# Mutations in a nanobody directed at YtxJ

The target was the bacillithiol system redox-active protein YtxJ from Candidatus Nomurabacteria, possibly a single domain of it: MKNFLKPTTLLEIIEHSVKEPVLVFKHSLTCPISAGAYIRMNHGIEKKLIKYPVYIVVVQEKRELSNEIEQILNITHESPQIILIKNKQAIYDASHSDIQVNNIPLK

The starting nanobody, numbered sequentially along its chain, was: QVQLVESGGGLVRTGGSLRLSCAASGSTFGLIPFKWYRQAPGLQREWIATIASSRLKVYASSVEGRFTGSRENEETVYLYLNNLEPEDTAVYYCEVREKGRSPRYWGQGTQVTVSS

The two are predicted to dock like this:
């Protein structure tokens, strides 16, 4: 997970989103679909196809943070899931097979 | 159907304080975050706060440290406006939406006017 940011708190993610848009990637260690999404996301970061910082939230390790993200953004939790956050608001989300690098908005 | 009513607006001097409230009625689906927005004359509606629970709240940078939200219960939130300045003059709105669904529900707004 070297290409991902590992957040400690919700505030860390939210405050960063004021400076620039950020992605949150909710990842499940026990889900084959999430493993596939992880490979696609990691490749997208390595090839600089993803233009945003990407925070990884491993749901088995960061359950409280995952729940807080769901509650404050009002987006039903899924894993795998990506959420694009700008100025403290979610502006895009995708889950499961809908997680595709070329679908992520460029703004 | 959800209906929202804002109240508590008024005329206050620079440096003053107000408490706004937002009361929801109709069906609820558990704790749904309430959002506060404001719209000053001639400007676009601006998000200022999200109140998800008694512990989980996020504020716009323009009001952080001066405005504090609280949640009374599933149906009622407050917004405490402190150290008010003339640029805080606006109609203040609350908004909710069902998780992962549209539409957004808005109140009618409450006017806050801050005099010099």

All structures and binding effects here were computed rather than measured, and may be mistaken.

The target site combined helical residues, including Ile14, Glu68, Glu70, Gln71 and Ile72, with loop residues Asn74, Thr76 and Lys88 and strand residue Gln89. The binder's CDR2 gathered around Ile72, its CDR1 and CDR3 met at Asn74, and its framework reached Lys88 and Gln89. Each design was made from, and compared with, the best so far, called the reference.

## T50I, L56K, Y59F

When these mutations were modeled, the complex was greatly destabilized and could not be placed reliably. Binder Thr50 and Leu56 had both rested against target Ile72, so a charged lysine may have suited that nonpolar surface poorly. Binder Tyr59 had bonded to target Lys88 through its backbone, which phenylalanine could in principle preserve.

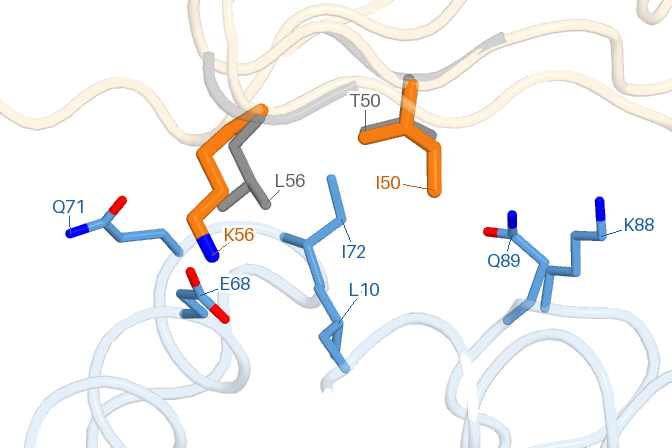
L56K and T50I laid onto the earlier pose near target Glu68, Gln71 and Ile72, with old side chains gray, new ones orange and target residues blue. Each close-up shows one of several predicted models, with close polar atoms joined by dashes; the discussion ignores those that don't recur across predictions.

## I32A, K35R, V58Q

Predicted binding went down sharply with this set, and no dependable pose emerged. Binder Val58 had lain against target Ile72 and Lys88, and Lys35 had hydrogen-bonded to target Gln89. Polar glutamine or bulkier arginine could have disturbed those contacts, whereas binder Ile32 had only grazed the target.

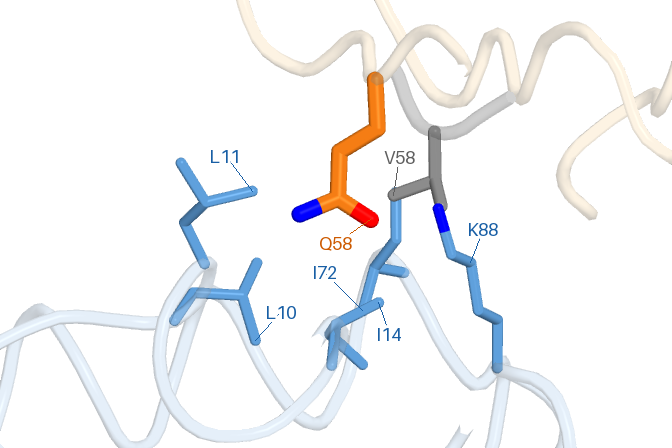
V58Q beside target Ile14, Ile72 and Lys88.

## S53T, V58L, K99R

This variant's predicted affinity increased, and it became the reference. Binder Leu58 kept the contact with target Ile72 and exchanged Lys88 for Ile14, plausibly a better hydrophobic match. Binder Arg99 hydrogen-bonded to target Asn74, replacing the lysine's salt bridge to Glu70, while Thr53 brushed target Gln71. No mutation could be credited alone.

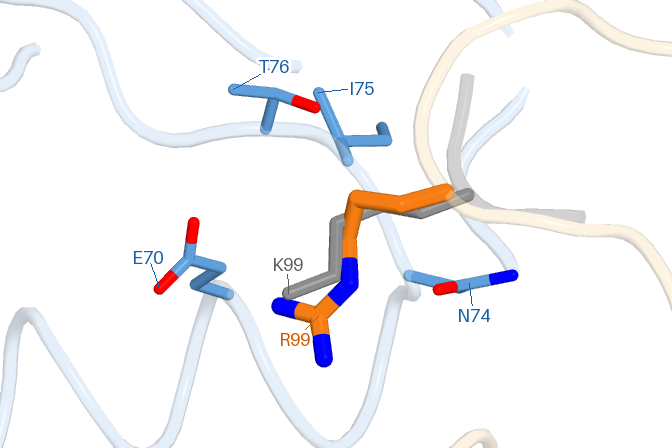
K99R near target Glu70, Asn74 and Thr76.

## L31I, S54E, S102R

With these mutations, modeled binding came out about equal to the reference, which was retained. None of these binder positions held a lasting target contact before or after, which probably explained why even new charges were tolerated.

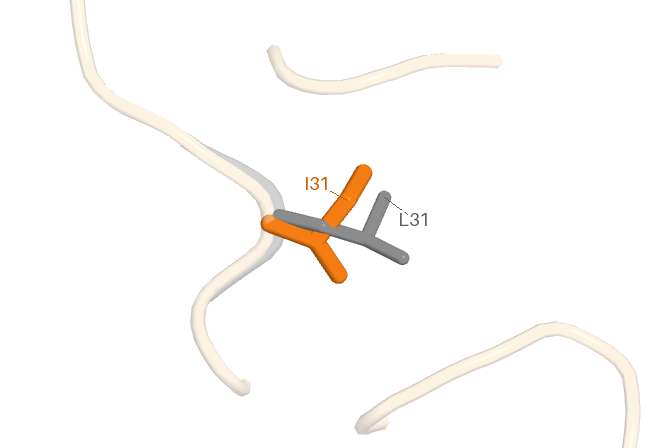
L31I, with no target residue close enough to draw.

## A52M, R99Y, R101Q

Modeling these substitutions strongly destabilized the complex, leaving its arrangement uncertain. Binder Arg99 had bonded to target Asn74, and Arg101 had formed a salt bridge with target Asp93. Both charges were removed, and methionine may have crowded target Ile72 where a small alanine had fitted.

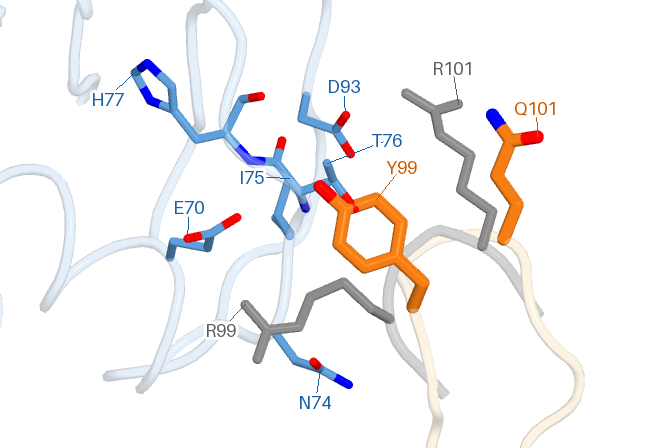
R99Y and R101Q laid onto the earlier pose near target Glu70, Asn74 and Asp93.

## P33K, L58S, R97I

Computed binding fell steeply here, with no trustworthy pose. Serine probably could not replace binder Leu58 across target Ile14 and Ile72. The other mutations altered both binder Pro33, which had leaned on target Asn74, and Arg97, whose backbone had bonded to it.

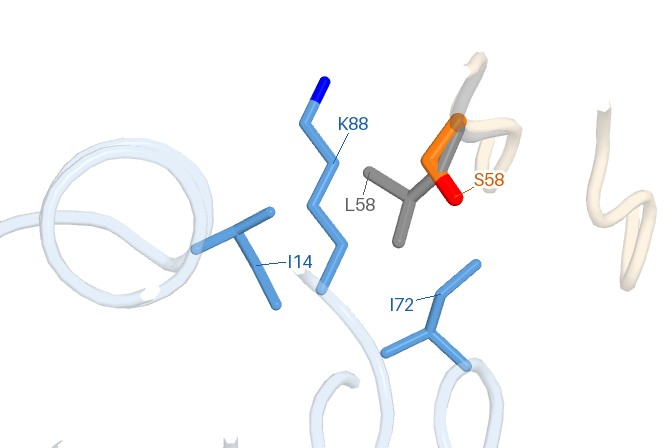
L58S laid onto the earlier pose beside target Ile14, Ile72 and Lys88.

## A52G, K57S, E98D

The variant's expected affinity decreased. Without the alanine methyl group, binder Gly52 only skimmed target Ile72, and Ser57 lost the lysine's faint contact with that residue. Binder Asp98 stayed marginal at target Asn74. Thinner coverage of Ile72 was the likeliest explanation.

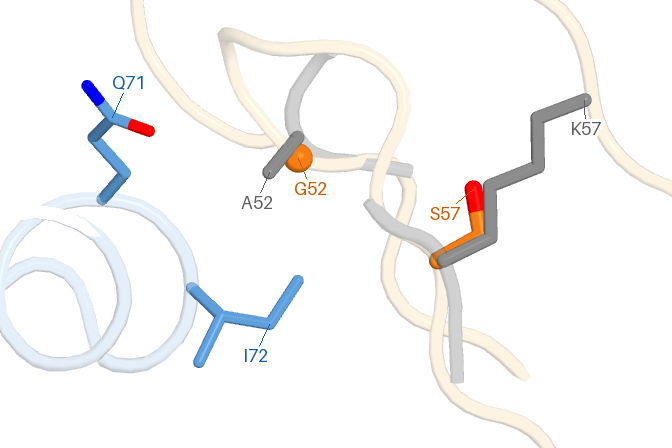
A52G and K57S near target Gln71 and Ile72.

## K35L, R99N, R101Y

With this trio, predicted binding came out far weaker than for the reference, and the pose was unresolved. Leucine could not reproduce binder Lys35's hydrogen bond to target Gln89. Tyrosine lacked Arg101's charge for target Asp93, and asparagine may have been too short to bond with target Asn74.

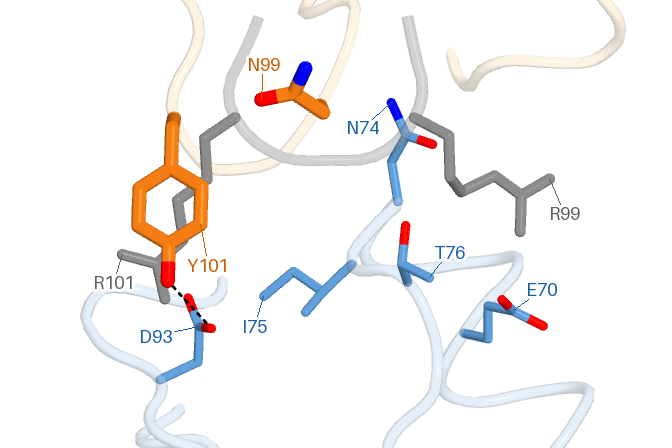
R99N and R101Y near target Glu70, Asn74 and Asp93.

## G30N, L31I, E98P

When these changes were modeled, the complex was greatly stabilized, and the design became the reference. None of the new residues steadily touched the target, so their contacts did not explain the gain. Proline may have stiffened CDR3, and replacing glycine may have restrained CDR1; L31I had already appeared in a neutral design.

In this reference, binder Ala52 and Ile32 lay against target Gln71. Binder Arg99 formed a salt bridge with target Glu70, and Arg101 no longer held Asp93.

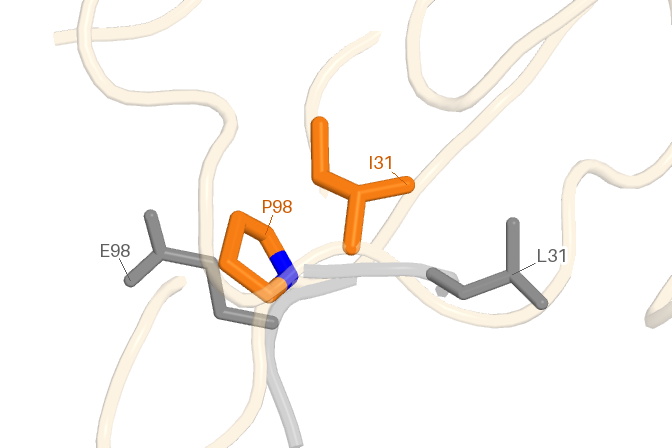
E98P and L31I, with no target residue close enough to draw.

## L56H, L58Y, R99Q

Predicted binding dropped heavily with these mutations, and the binder found no convincing position. Its two leucines around target Ile72 became more polar rings that may have fitted badly. Neutral glutamine also could not sustain the salt bridge to target Glu70.

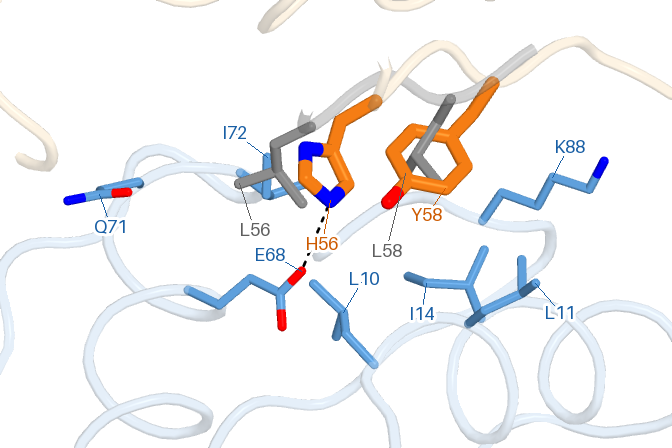
L58Y and L56H around target Ile14, Glu68 and Ile72.

## T53D, K57R, R97E

This variant's computed affinity decreased greatly. Binder Glu97 kept the backbone bond to target Asn74, and positions 53 and 57 remained peripheral. Binder Ser54 gained a hydrogen bond to target Gln71, but Ala52 lost Ile72. Added negative charge may also have been unwelcome near the target's glutamates.

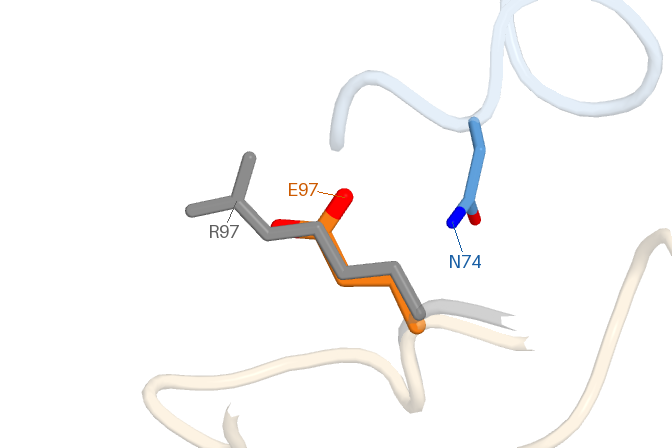
R97E beside target Asn74.

## P33A, R97V, R101S

With these substitutions, modeled binding came out much weaker than for the reference. Binder Ala33 only grazed target Gln71 and Asn74, and Val97 touched Asn74 without the backbone bond. Binder Ala52 also lost target Ile72, suggesting that loosening spread across the site. Position 101 made no steady contact either way.

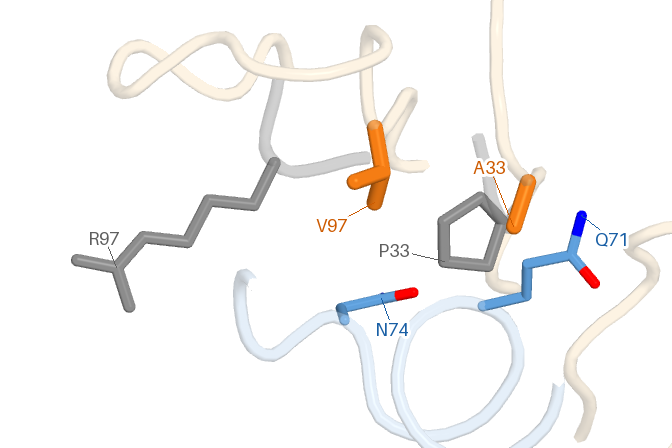
P33A and R97V near target Gln71 and Asn74.

## L56F, R97Q, R99K

In the model, this combination severely destabilized the complex. Binder Phe56 reached target Leu10 in place of Glu68, and Gln97 added a hydrogen bond to target Asn74. However, binder Lys99 lost target Glu70, Thr50 and Leu58 left Ile72, and Ala52 left Gln71. The larger ring may have displaced its neighbors.

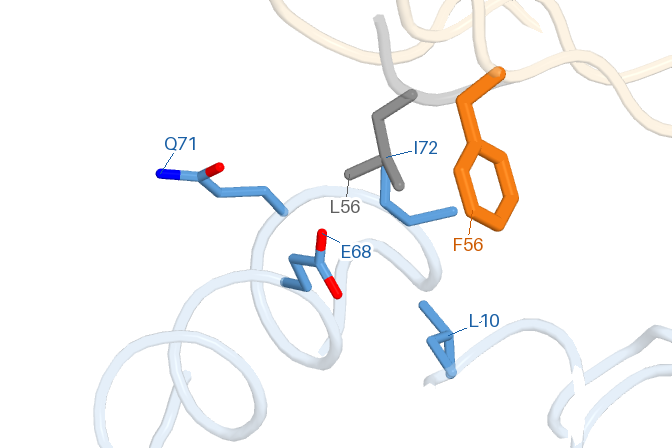
L56F among target Leu10, Glu68, Gln71 and Ile72.

## A52V, R97I, R99L

Expected binding went far down for this design. Binder Val52 still met target Gln71 and Ile72, and Ile97 retained the backbone bond to target Asn74. The clearest loss was the salt bridge to target Glu70, which uncharged Leu99 merely brushed.

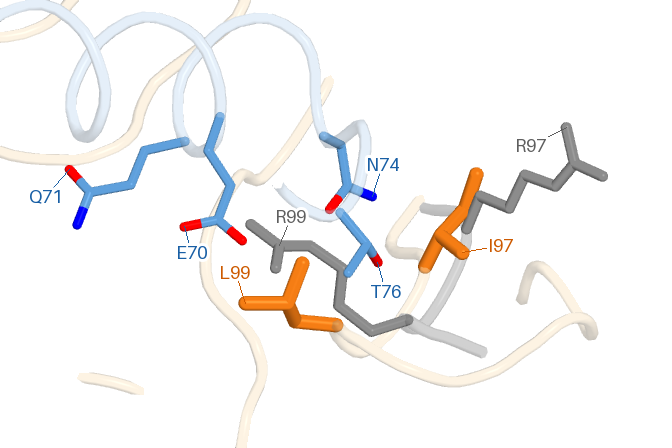
R99L and R97I near target Glu70, Asn74 and Thr76.

## L56P, Y59R, R97K

The variant's predicted affinity decreased sharply, and its pose could not be established. Proline may have distorted CDR2 while removing binder Leu56's contacts with target Glu68 and Ile72. Binder Arg59 introduced a positive charge where the backbone had bonded to target Lys88, whereas R97K conserved charge.

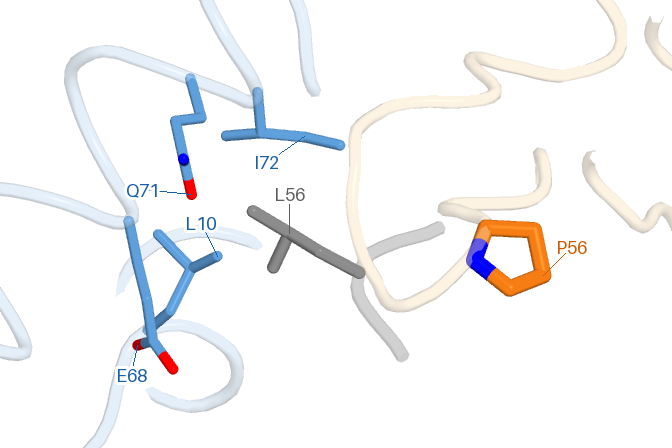
L56P laid onto the earlier pose near target Glu68, Gln71 and Ile72.

## I32L, P33A, R97V

With these mutations, computed binding came out far below the reference, in a different pose. Binder Leu32 moved from target Gln71 to Glu68 and Ile72, while Ala33 and Val97 both left target Asn74. P33A and R97V had also fared badly together earlier, suggesting that the original pair helped locate the binder.

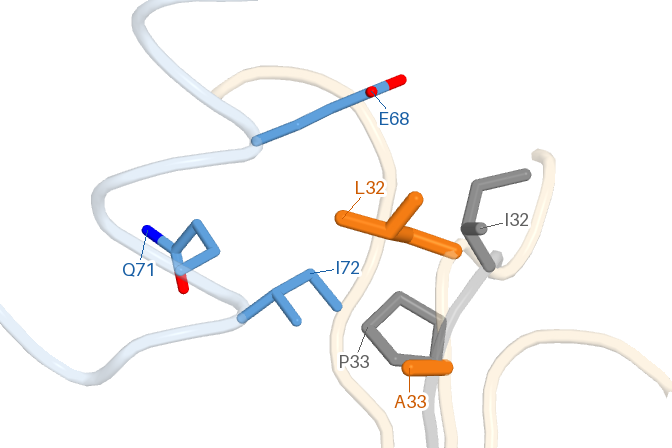
I32L and P33A near target Glu68, Gln71 and Ile72, with the old binder laid onto the new pose.

## I32V, T53V, R99S

When this set was modeled, the complex was heavily destabilized and the pose shifted. Binder Val32 and Ser99 only skimmed target Gln71, and Val53 lost touch with it. Binder Pro33 slid from target Asn74 to Gln71 and Ile72, Lys35 exchanged Gln89 for the Gln71 backbone, and Thr50 lost Ile72. Losing the salt bridge to target Glu70 may have allowed the slippage.

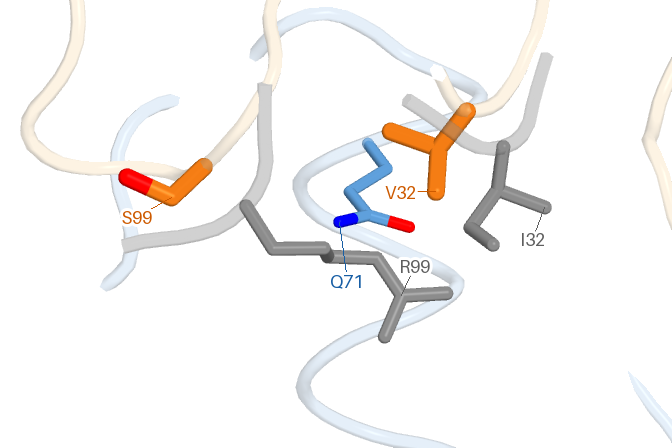
R99S and I32V near target Gln71, with the old binder laid onto the new pose.

## I32T, P33Q, R99T

Predicted binding went down with these changes. Binder Thr32 hydrogen-bonded to target Asn74, and Gln33 to the backbone of target Gln71 and Ile72. Binder Gly100 also made a backbone bond with Asn74, and Arg101 regained target Asp93. These polar gains apparently did not repay the lost Glu70 salt bridge and the withdrawal of binder Thr50 and Ala52 from Ile72.

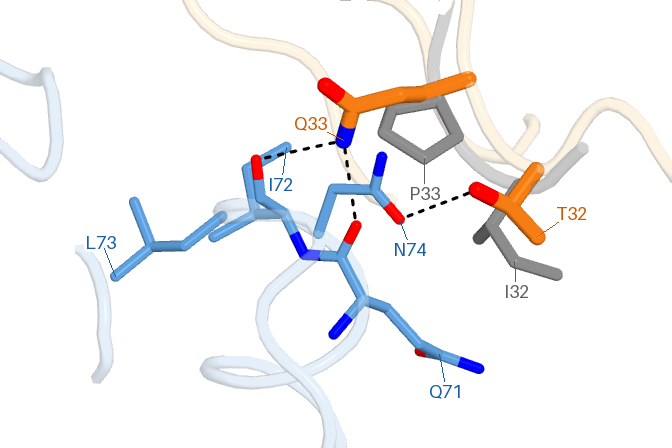
P33Q and I32T near target Gln71, Ile72 and Asn74.

## A52Y, L56S, L58I

This variant's modeled affinity decreased greatly, with no credible pose. Each mutated binder residue had touched target Ile72. Tyrosine was probably too large at 52, serine too small and polar at 56, and isoleucine's earlier branching may have altered the reach toward target Ile14.

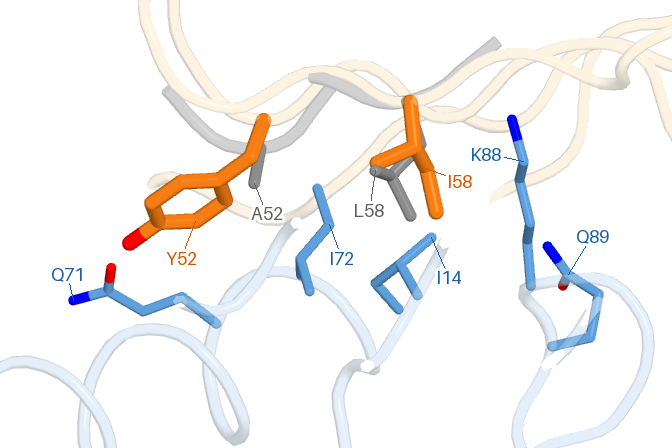
L58I and A52Y near target Ile14, Gln71 and Ile72.

## What the predictions favored at this site

The best design carried S53T, V58L and K99R together with G30N, L31I and E98P. It had a confidently modeled interface and far stronger predicted binding than the start.

Its sequence was: QVQLVESGGGLVRTGGSLRLSCAASGSTFNIIPFKWYRQAPGLQREWIATIATSRLKLYASSVEGRFTGSRENEETVYLYLNNLEPEDTAVYYCEVRPRGRSPRYWGQGTQVTVSS

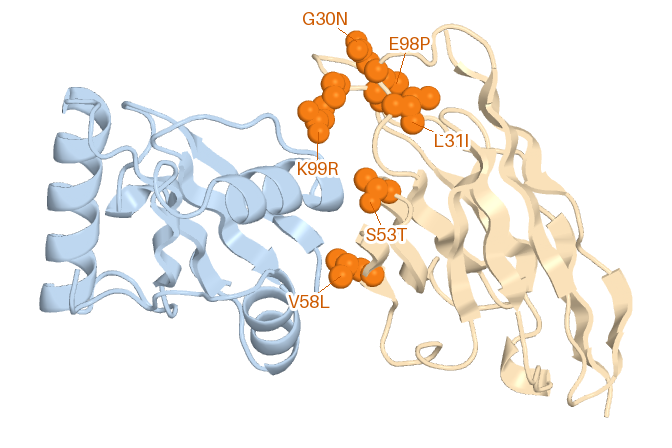
The final complex, with the target pale blue, the binder pale orange and side chains that differ from the start as orange spheres.

The predictions favored close coverage of target Ile72 by small residues at binder positions 50 and 52 (threonine and alanine) and leucines at 56 and 58, the latter also reaching target Ile14. Around this, binder Ile32 met target Gln71, Pro33 and the Arg97 backbone held Asn74, and long, positive Arg99 paired with Glu70. Binder Lys35 bonded to target Gln89, while Trp47, the Tyr59 backbone and acidic Glu64 engaged Lys88. The non-contacting combination of Asn30, Ile31 and Pro98 was also favored, possibly for loop shape.

The predictions disfavored designs with bulkier or polar replacements around target Ile72, glycine at binder position 52, a neutral residue at 99, or substitutions for Pro33 or Arg97. Extra hydrogen bonds did not rescue designs that loosened their hold on Ile72. Because mutations always came in groups, each of these preferences remained an inference.